# Reading a nanobody's interface with brain fatty acid-binding protein

The target is brain fatty acid-binding protein from Autobranchia: MSLVGKWEFVSADNLDQYMESTGVPEALREVARNSKPSMDIVQSGDSWSIKTTVGETVKDTTFKIGEEFESKSLTGQNLKCIVTMEGDKMTEVQTAGDVKVVITREVAGNELVSKMAFGSVVAVVKFAKA

The starting binder is a 120-residue nanobody: QLQLVESGGGLVQPGGSLRLSCEASGFTVSRSYMAWYRQAPGKQRELVAVILRNGRTGYADSVKGRFTISRDNAKNTVYLQMNSLRPEDTAIYYCAKLEPFGGETLDIYWGKGTPVTVSS

Predicted starting complex, target first:
Amino acid sequence: MSLVGKWEFVSADNLDQYMESTGVPEALREVARNSKPSMDIVQSGDSWSIKTTVGETVKDTTFKIGEEFESKSLTGQNLKCIVTMEGDKMTEVQTAGDVKVVITREVAGNELVSKMAFGSVVAVVKFAKA
Amino acid sequence: QLQLVESGGGLVQPGGSLRLSCEASGFTVSRSYMAWYRQAPGKQRELVAVILRNGRTGYADSVKGRFTISRDNAKNTVYLQMNSLRPEDTAIYYCAKLEPFGGETLDIYWGKGTPVTVSS
Repeated sequence: MSLVGKWEFVSADNLDQYMESTGVPEALREVARNSKPSMDIVQSGDSWSIKTTVGETVKDTTFKIGEEFESKSLTGQNLKCIVTMEGDKMTEVQTAGDVKVVITREVAGNELVSKMAFGSVVAVVKFAKA
Repeated sequence: QLQLVESGGGLVQPGGSLRLSCEASGFTVSRSYMAWYRQAPGKQRELVAVILRNGRTGYADSVKGRFTISRDNAKNTVYLQMNSLRPEDTAIYYCAKLEPFGGETLDIYWGKGTPVTVSS
């Protein structure tokens, strides 16, 4: 099933441990774990947009498959990011020096499942089709 | 539109104090997550202090007990009181508005920065 569409937050598992393992201070972890984001994912060819909304705040991340782009970590570090697709499974690799995070997004049943991995620590965030 | 203007940086001797100010426009500080970051020469920016909507604060270990983040909601302004300054605190200090979500990404709106030099 396609990732394209509107998605509402359902649940997060292991998010605090993941954030701690990537160096996120407690105050920011509290904010993040209490957030209930929604996503609007749009595709046009190999160009993608993931628009994430939390309350009144909207962030629009745009990229092309296979082309490096920059993003920011929760602690403000510059990340080099590359997104690839295998069928309907999206994989985003984020690097800062020798630090590496891997994010996968795919639909399982009626949910978009986002997995964020730093080493052996994996957080799982699930969304339902809006 | 969103603007963050820092002031109060300068040259100070080790052991001295400095108070940075960040005046915000285009949004309400008290309804936002606000932070101070710093960037030393040759290094990436690092989080120094954060203040949440409910007024709770957090600090990097390197500044705990020496720095205090605060805000004045009537003036829409965030402060960083820096005491017991050390040469390693030398950096450009940036006010920031944070947009944390989902644990995946953080949107950061930066001010222009104010330089702080700690040297004899």

The site spans a helical patch around target Leu28 and Val31, strands carrying Lys59 and Met116, and a loop containing Leu74 and Thr75. Numbering is sequential along each chain.

Nothing here is measured in a lab: structures are predicted, and each effect reflects how a model rates the interface. Each candidate is built from, and compared with, the best design so far, called the reference.

## p.Pro100Val and p.Gly102Ala

What do valine and alanine do at these positions in CDR3, the nanobody's third binding loop? Computed binding stays about the same.

Val100 keeps proline's contact with target Val31 and adds Leu74. Ala102 rests against target Pro37, which glycine only grazes. The extra contacts bring no clear benefit, and the starting design remains the reference.

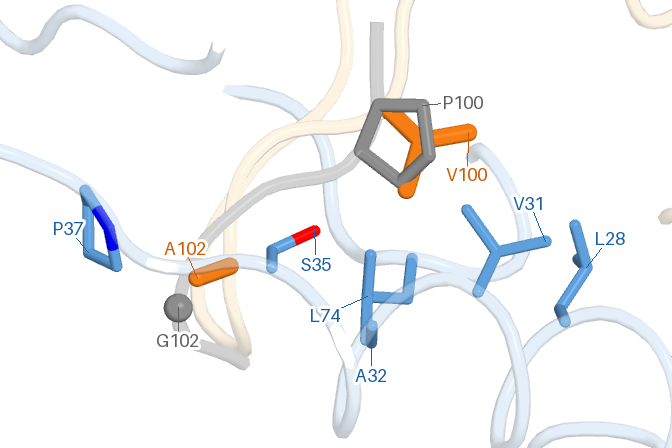
p.Pro100Val and p.Gly102Ala near target Val31, Pro37 and Leu74, with old side chains in gray, new ones in orange and target residues in blue. These views use one predicted model apiece and draw its polar contacts as dashes; the discussion ignores those that don't recur across predictions.

## p.Gly58Ile and p.Asp107Gln

How does isoleucine in CDR2 fare alongside glutamine in CDR3? The pair scores below the reference and is dropped.

In the reference, binder Gly58 skims target Ala27, and binder Asp107 lies against target Lys59. The model cannot place the candidate reliably, so its contacts are unknown. Either the added bulk or the lost charge could be responsible.

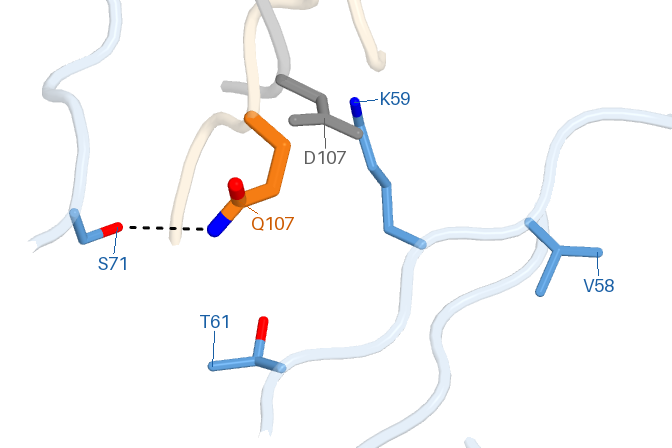
p.Asp107Gln with target Val58, Lys59, Thr61 and Ser71.

## p.Gly103Pro

What happens when a glycine midway along CDR3 becomes proline? The modelled interface improves, and this candidate becomes the reference.

Gly103 only brushes several target side chains, whereas Pro103 settles against target Leu15 and Met116. Binder Thr105 also reaches target Lys59, and binder Ile108 meets target Gly76. Proline's ring probably suits this nonpolar spot, and its restricted backbone may steady the loop.

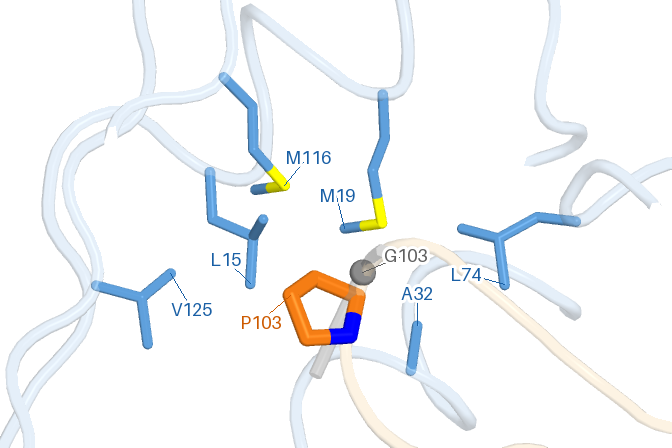
p.Gly103Pro among target Leu15, Met19 and Met116.

## p.Pro100Leu and p.Asp107Ser

Does CDR3 respond to leucine at 100 and serine at 107? The prediction hardly moves, so neither is kept.

Leu100 adds target Leu28 to the existing Val31 contact. Ser107 makes a hydrogen bond to target Lys59 where aspartate makes a salt bridge. Elsewhere, binder Leu47 loses target Leu28 and binder Ile108 loses target Gly76, so gains and losses may cancel.

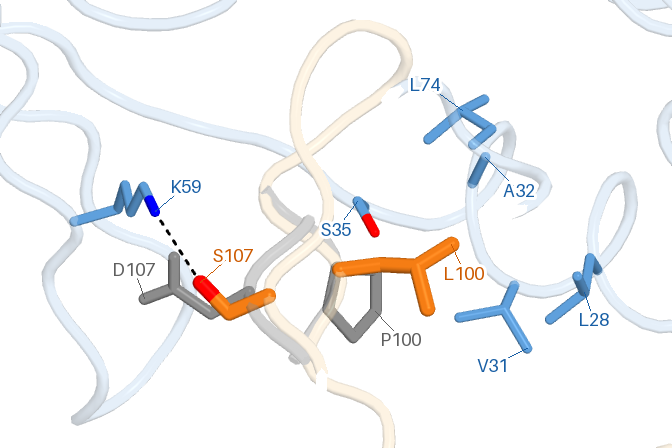
p.Pro100Leu and p.Asp107Ser with target Leu28, Val31 and Lys59.

## p.Leu106Ala

What comes of trimming this CDR3 leucine to alanine? The candidate finishes about level with the reference, which stands.

Ala106 still touches target Leu74 and gains a backbone hydrogen bond with target Lys72. Binder Glu104 gains one with target Leu74, but loses its salt bridge to target Arg105 and its contact with Met116. Binder Thr105 leaves target Lys59. The loop seems to trade side-chain contacts for backbone pairing.

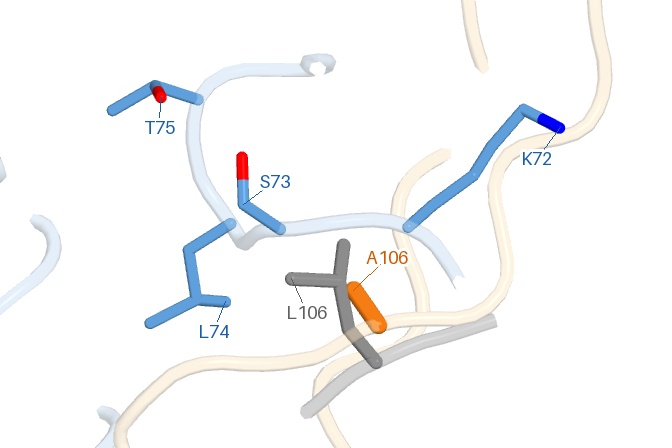
p.Leu106Ala beside target Lys72, Ser73, Leu74 and Thr75.

## p.Tyr33Leu and p.Glu104Thr

Where do leucine in CDR1 and threonine in CDR3 leave the design? Computed binding is essentially unchanged, and the pair is set aside.

Binder position 33 switches from target Val31 to Leu28. Thr104 gives up glutamate's salt bridge to target Arg105, keeps Met116 and adds Tyr18, while binder Thr105 loses target Lys59. The salt bridge appears replaceable in this setting.

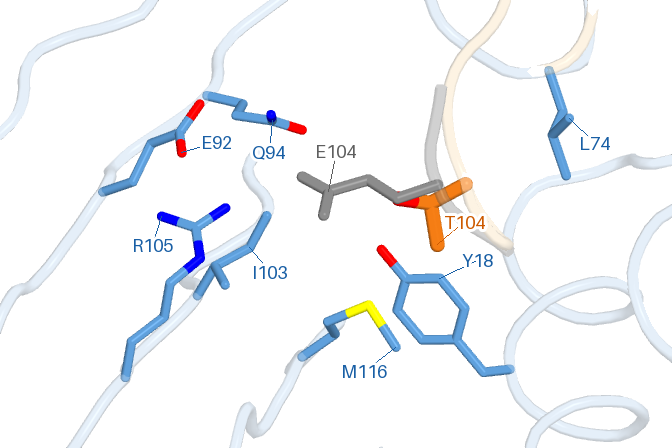
p.Glu104Thr with target Tyr18, Arg105 and Met116.

## p.Glu104Thr and p.Leu106Val

What if threonine at 104 comes with valine at 106? The result is a near tie, leaving the reference in place.

Thr104 again contacts target Tyr18 and Met116 without the salt bridge, and Val106 touches target Leu74 as leucine does. Binder Phe101 loses target Thr57 and Val58, and binder Thr105 loses target Lys59, with no evident net cost.

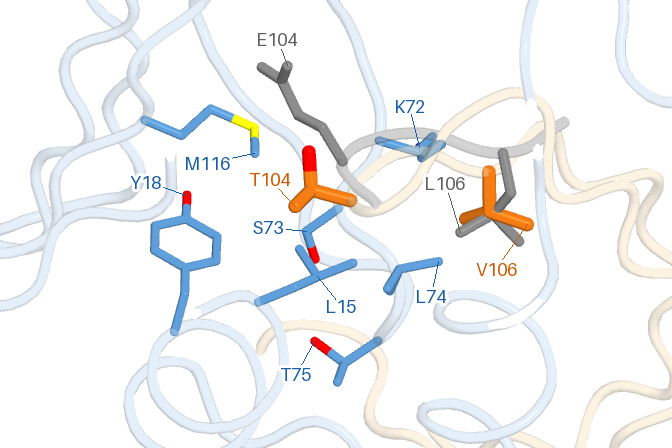
p.Glu104Thr and p.Leu106Val near target Tyr18, Leu74 and Met116.

## p.Phe101Arg

How does arginine compare with phenylalanine in CDR3? Computed binding goes down, and Phe101 stays.

Arg101 retains the ring's contacts with target Thr52, Thr57, Val58 and Lys59, and adds a hydrogen bond to the Val58 backbone. Binder Thr105 loses target Lys59. A positive charge beside that lysine plausibly costs more than the hydrogen bond returns.

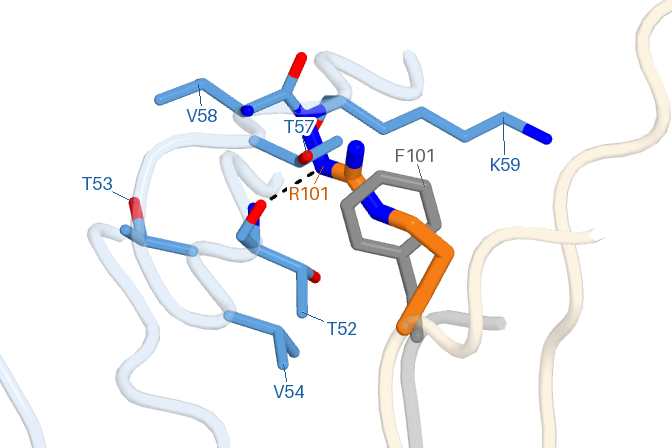
p.Phe101Arg with target Thr52, Thr57, Val58 and Lys59.

## p.Gly102Asn

What does asparagine do in place of CDR3's remaining glycine? The modelled interface deteriorates, so glycine is retained.

Gly102 lightly touches target residues including Ala32, Ser35 and Pro37, but Asn102 finds no consistent partner. The binder shifts, losing contacts from its Leu52, Phe101 and Thr105 to target Val31, Val58 and Lys59, respectively. Since alanine is tolerated in an earlier pair, asparagine may be too large or too polar.

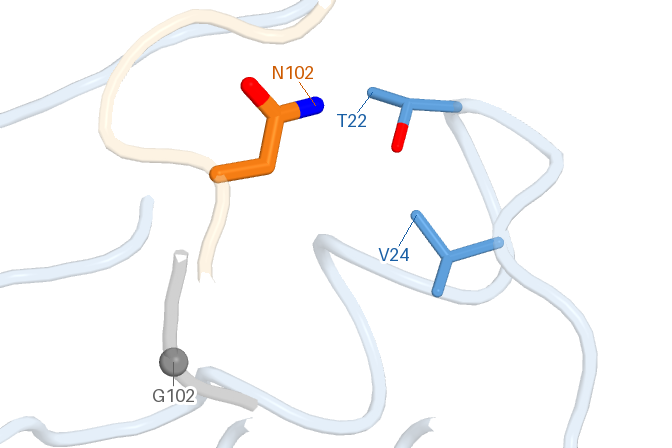
p.Gly102Asn near target Thr22 and Val24, with the old binder laid onto the new pose.

## p.Glu104Thr and p.Leu106Ala

How do threonine at 104 and alanine at 106 behave together? Computed binding goes up sharply, making this the new reference.

Where Glu104 reaches target Arg105 and Met116, Thr104 nestles against target Tyr18, Met19 and Thr22 and forms a backbone hydrogen bond with Leu74. Ala106 keeps its contact with target Leu74 and pairs with the Lys72 backbone.

The binder repositions, and its framework residues Tyr37, Gln44 and Leu47 gain hydrogen bonds to the backbones of target Leu74, Asn78 and Thr75, respectively. Some contacts with target Leu28 and Val31 disappear.

Ala106 alone is neutral, as is Thr104 with either earlier partner, so the benefit appears to need the combination. Shortening both side chains may let the two backbones draw together.

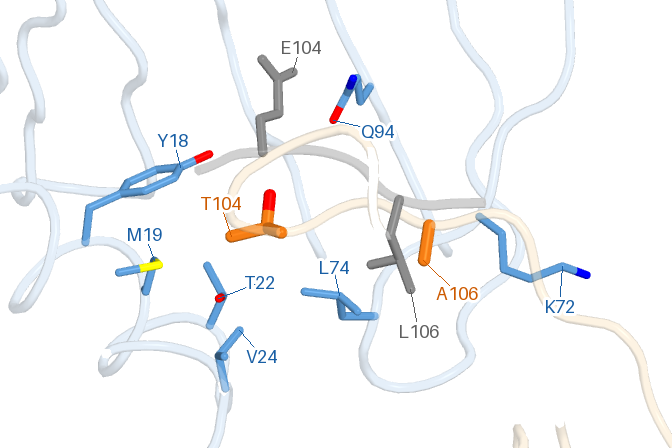
p.Glu104Thr and p.Leu106Ala with target Tyr18, Met19, Thr22, Lys72 and Leu74.

## p.Leu98Met and p.Ile108Gln

What about methionine and glutamine at opposite ends of CDR3? This candidate comes out ahead and takes over as the reference.

Met98 lies against target Leu28 and Leu74, which leucine scarcely reaches. Gln108 replaces isoleucine's contact with target Lys72 with a hydrogen bond to the Ser73 backbone. Binder Trp110 also loses target Lys72. Methionine's flexible reach and glutamine's amide could each help, but neither is tested alone.

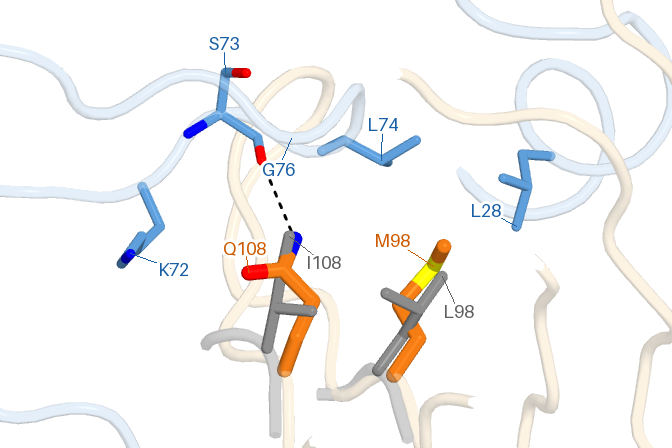
p.Leu98Met and p.Ile108Gln near target Leu28, Lys72, Ser73 and Leu74.

## p.Phe101Trp

Does a larger aromatic ring at 101 matter? The substitution is computed to be roughly neutral and is not carried forward.

In the current pose, both rings lean on target Lys59. Tryptophan seems to fit, but gains no new partner.

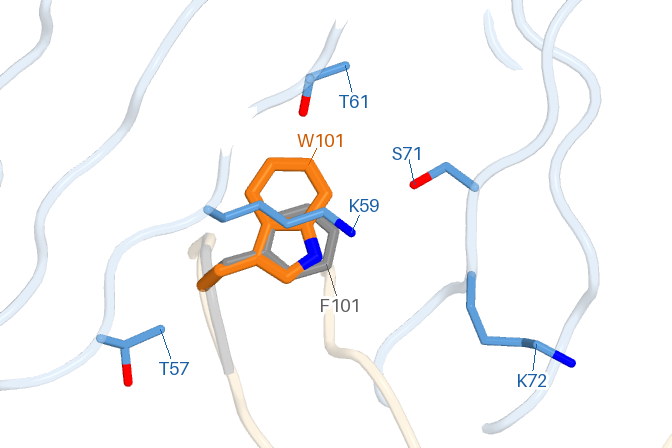
p.Phe101Trp with target Thr57, Lys59 and Thr61.

## p.Met98Trp

What does tryptophan do at 98, near the start of CDR3? It scores far below the reference, so Met98 stays.

Trp98 keeps target Leu28 and Leu74, adds Val31 and donates a hydrogen bond to the Leu74 backbone. However, binder Tyr37 loses its own bond to that backbone and its contact with target Gly76, and binder Leu47 loses its backbone bond with target Thr75. The bulky ring probably wedges the framework away from the target loop.

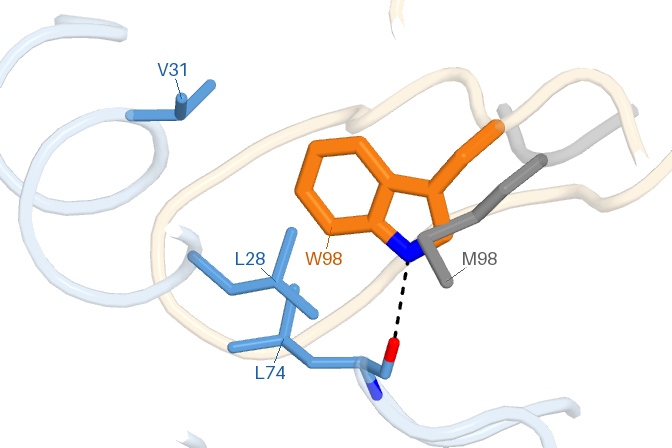
p.Met98Trp among target Leu28, Val31 and Leu74.

## p.Leu52Val and p.Asp107Tyr

How do a shorter CDR2 side chain and a CDR3 tyrosine combine? They are computed to be unfavorable, and the reference holds.

Val52 keeps target Ala27 and Leu28 but misses Val31. Tyr107 touches target Lys59 without aspartate's salt bridge. New packing from binder Val50 and Arg56 onto target Pro25 and Glu30 apparently fails to compensate. Either substitution could account for the decline.

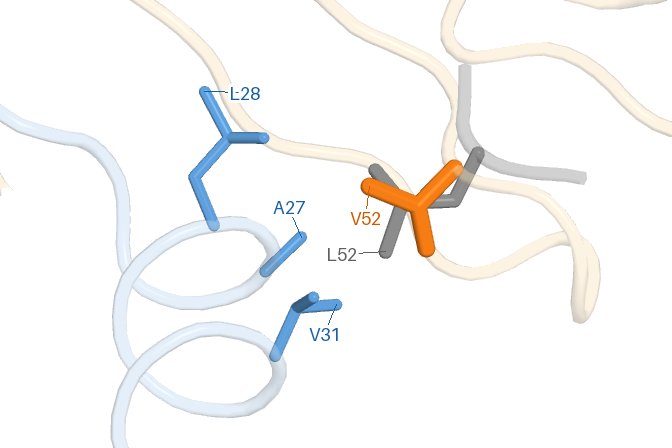
p.Leu52Val beside target Ala27, Leu28 and Val31.

## p.Arg56Leu and p.Thr57Gln

What follows from changing these CDR2 neighbors? The modelled interface holds about steady, and neither substitution is adopted.

Leu56 keeps arginine's contact with target Ala27 but loses the salt bridge to Glu30, which suggests that bridge is dispensable. Binder position 57 only grazes target Ala27 in either form. Farther away, the backbone of binder Arg45 gains a hydrogen bond to target Gln77.

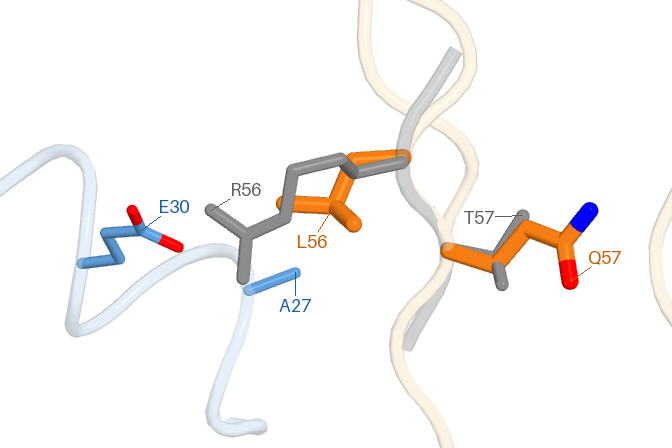
p.Arg56Leu and p.Thr57Gln with target Ala27 and Glu30.

## The final design and what this target wants

The best design combines p.Leu98Met, p.Gly103Pro, p.Glu104Thr, p.Leu106Ala and p.Ile108Gln. It scores far above the start, with a confidently predicted interface.

Its sequence is: QLQLVESGGGLVQPGGSLRLSCEASGFTVSRSYMAWYRQAPGKQRELVAVILRNGRTGYADSVKGRFTISRDNAKNTVYLQMNSLRPEDTAIYYCAKMEPFGPTTADQYWGKGTPVTVSS

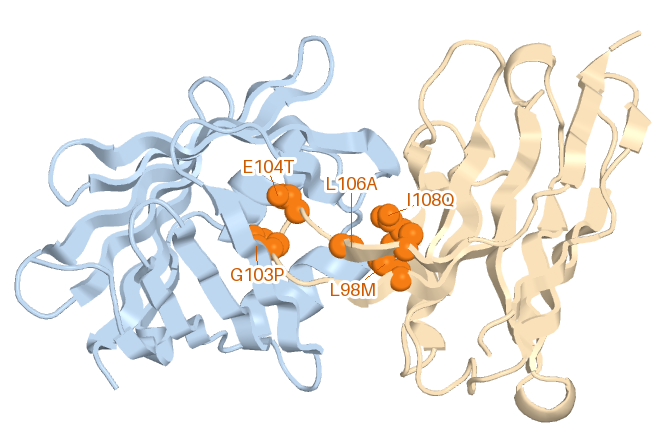
The final complex, with the target in pale blue, the binder in pale orange and side chains that differ from the start as orange spheres.

The predictions favor a binder that hydrogen-bonds to the target backbone from Lys72 to Thr75. Compact Thr104 and Ala106 on the binder do this together, joined by polar Gln108 and framework Tyr37 and Leu47.

They also favor well-fitted nonpolar side chains: binder Pro103 against target Leu15, Met19 and Met116, flexible binder Met98 between target Leu28 and Leu74, and binder Leu52 on the helical patch. Beside target Lys59, they support an aromatic ring at binder 101 and aspartate at 107, although serine is tolerated there in one pair.

On the binder, the predictions argue against tryptophan at 98, arginine at 101 and asparagine at 102, along with the pairs Ile58 with Gln107 and Val52 with Tyr107. Above all, they disfavor bulk that gains local contacts at the expense of the framework's hydrogen bonds to the target loop.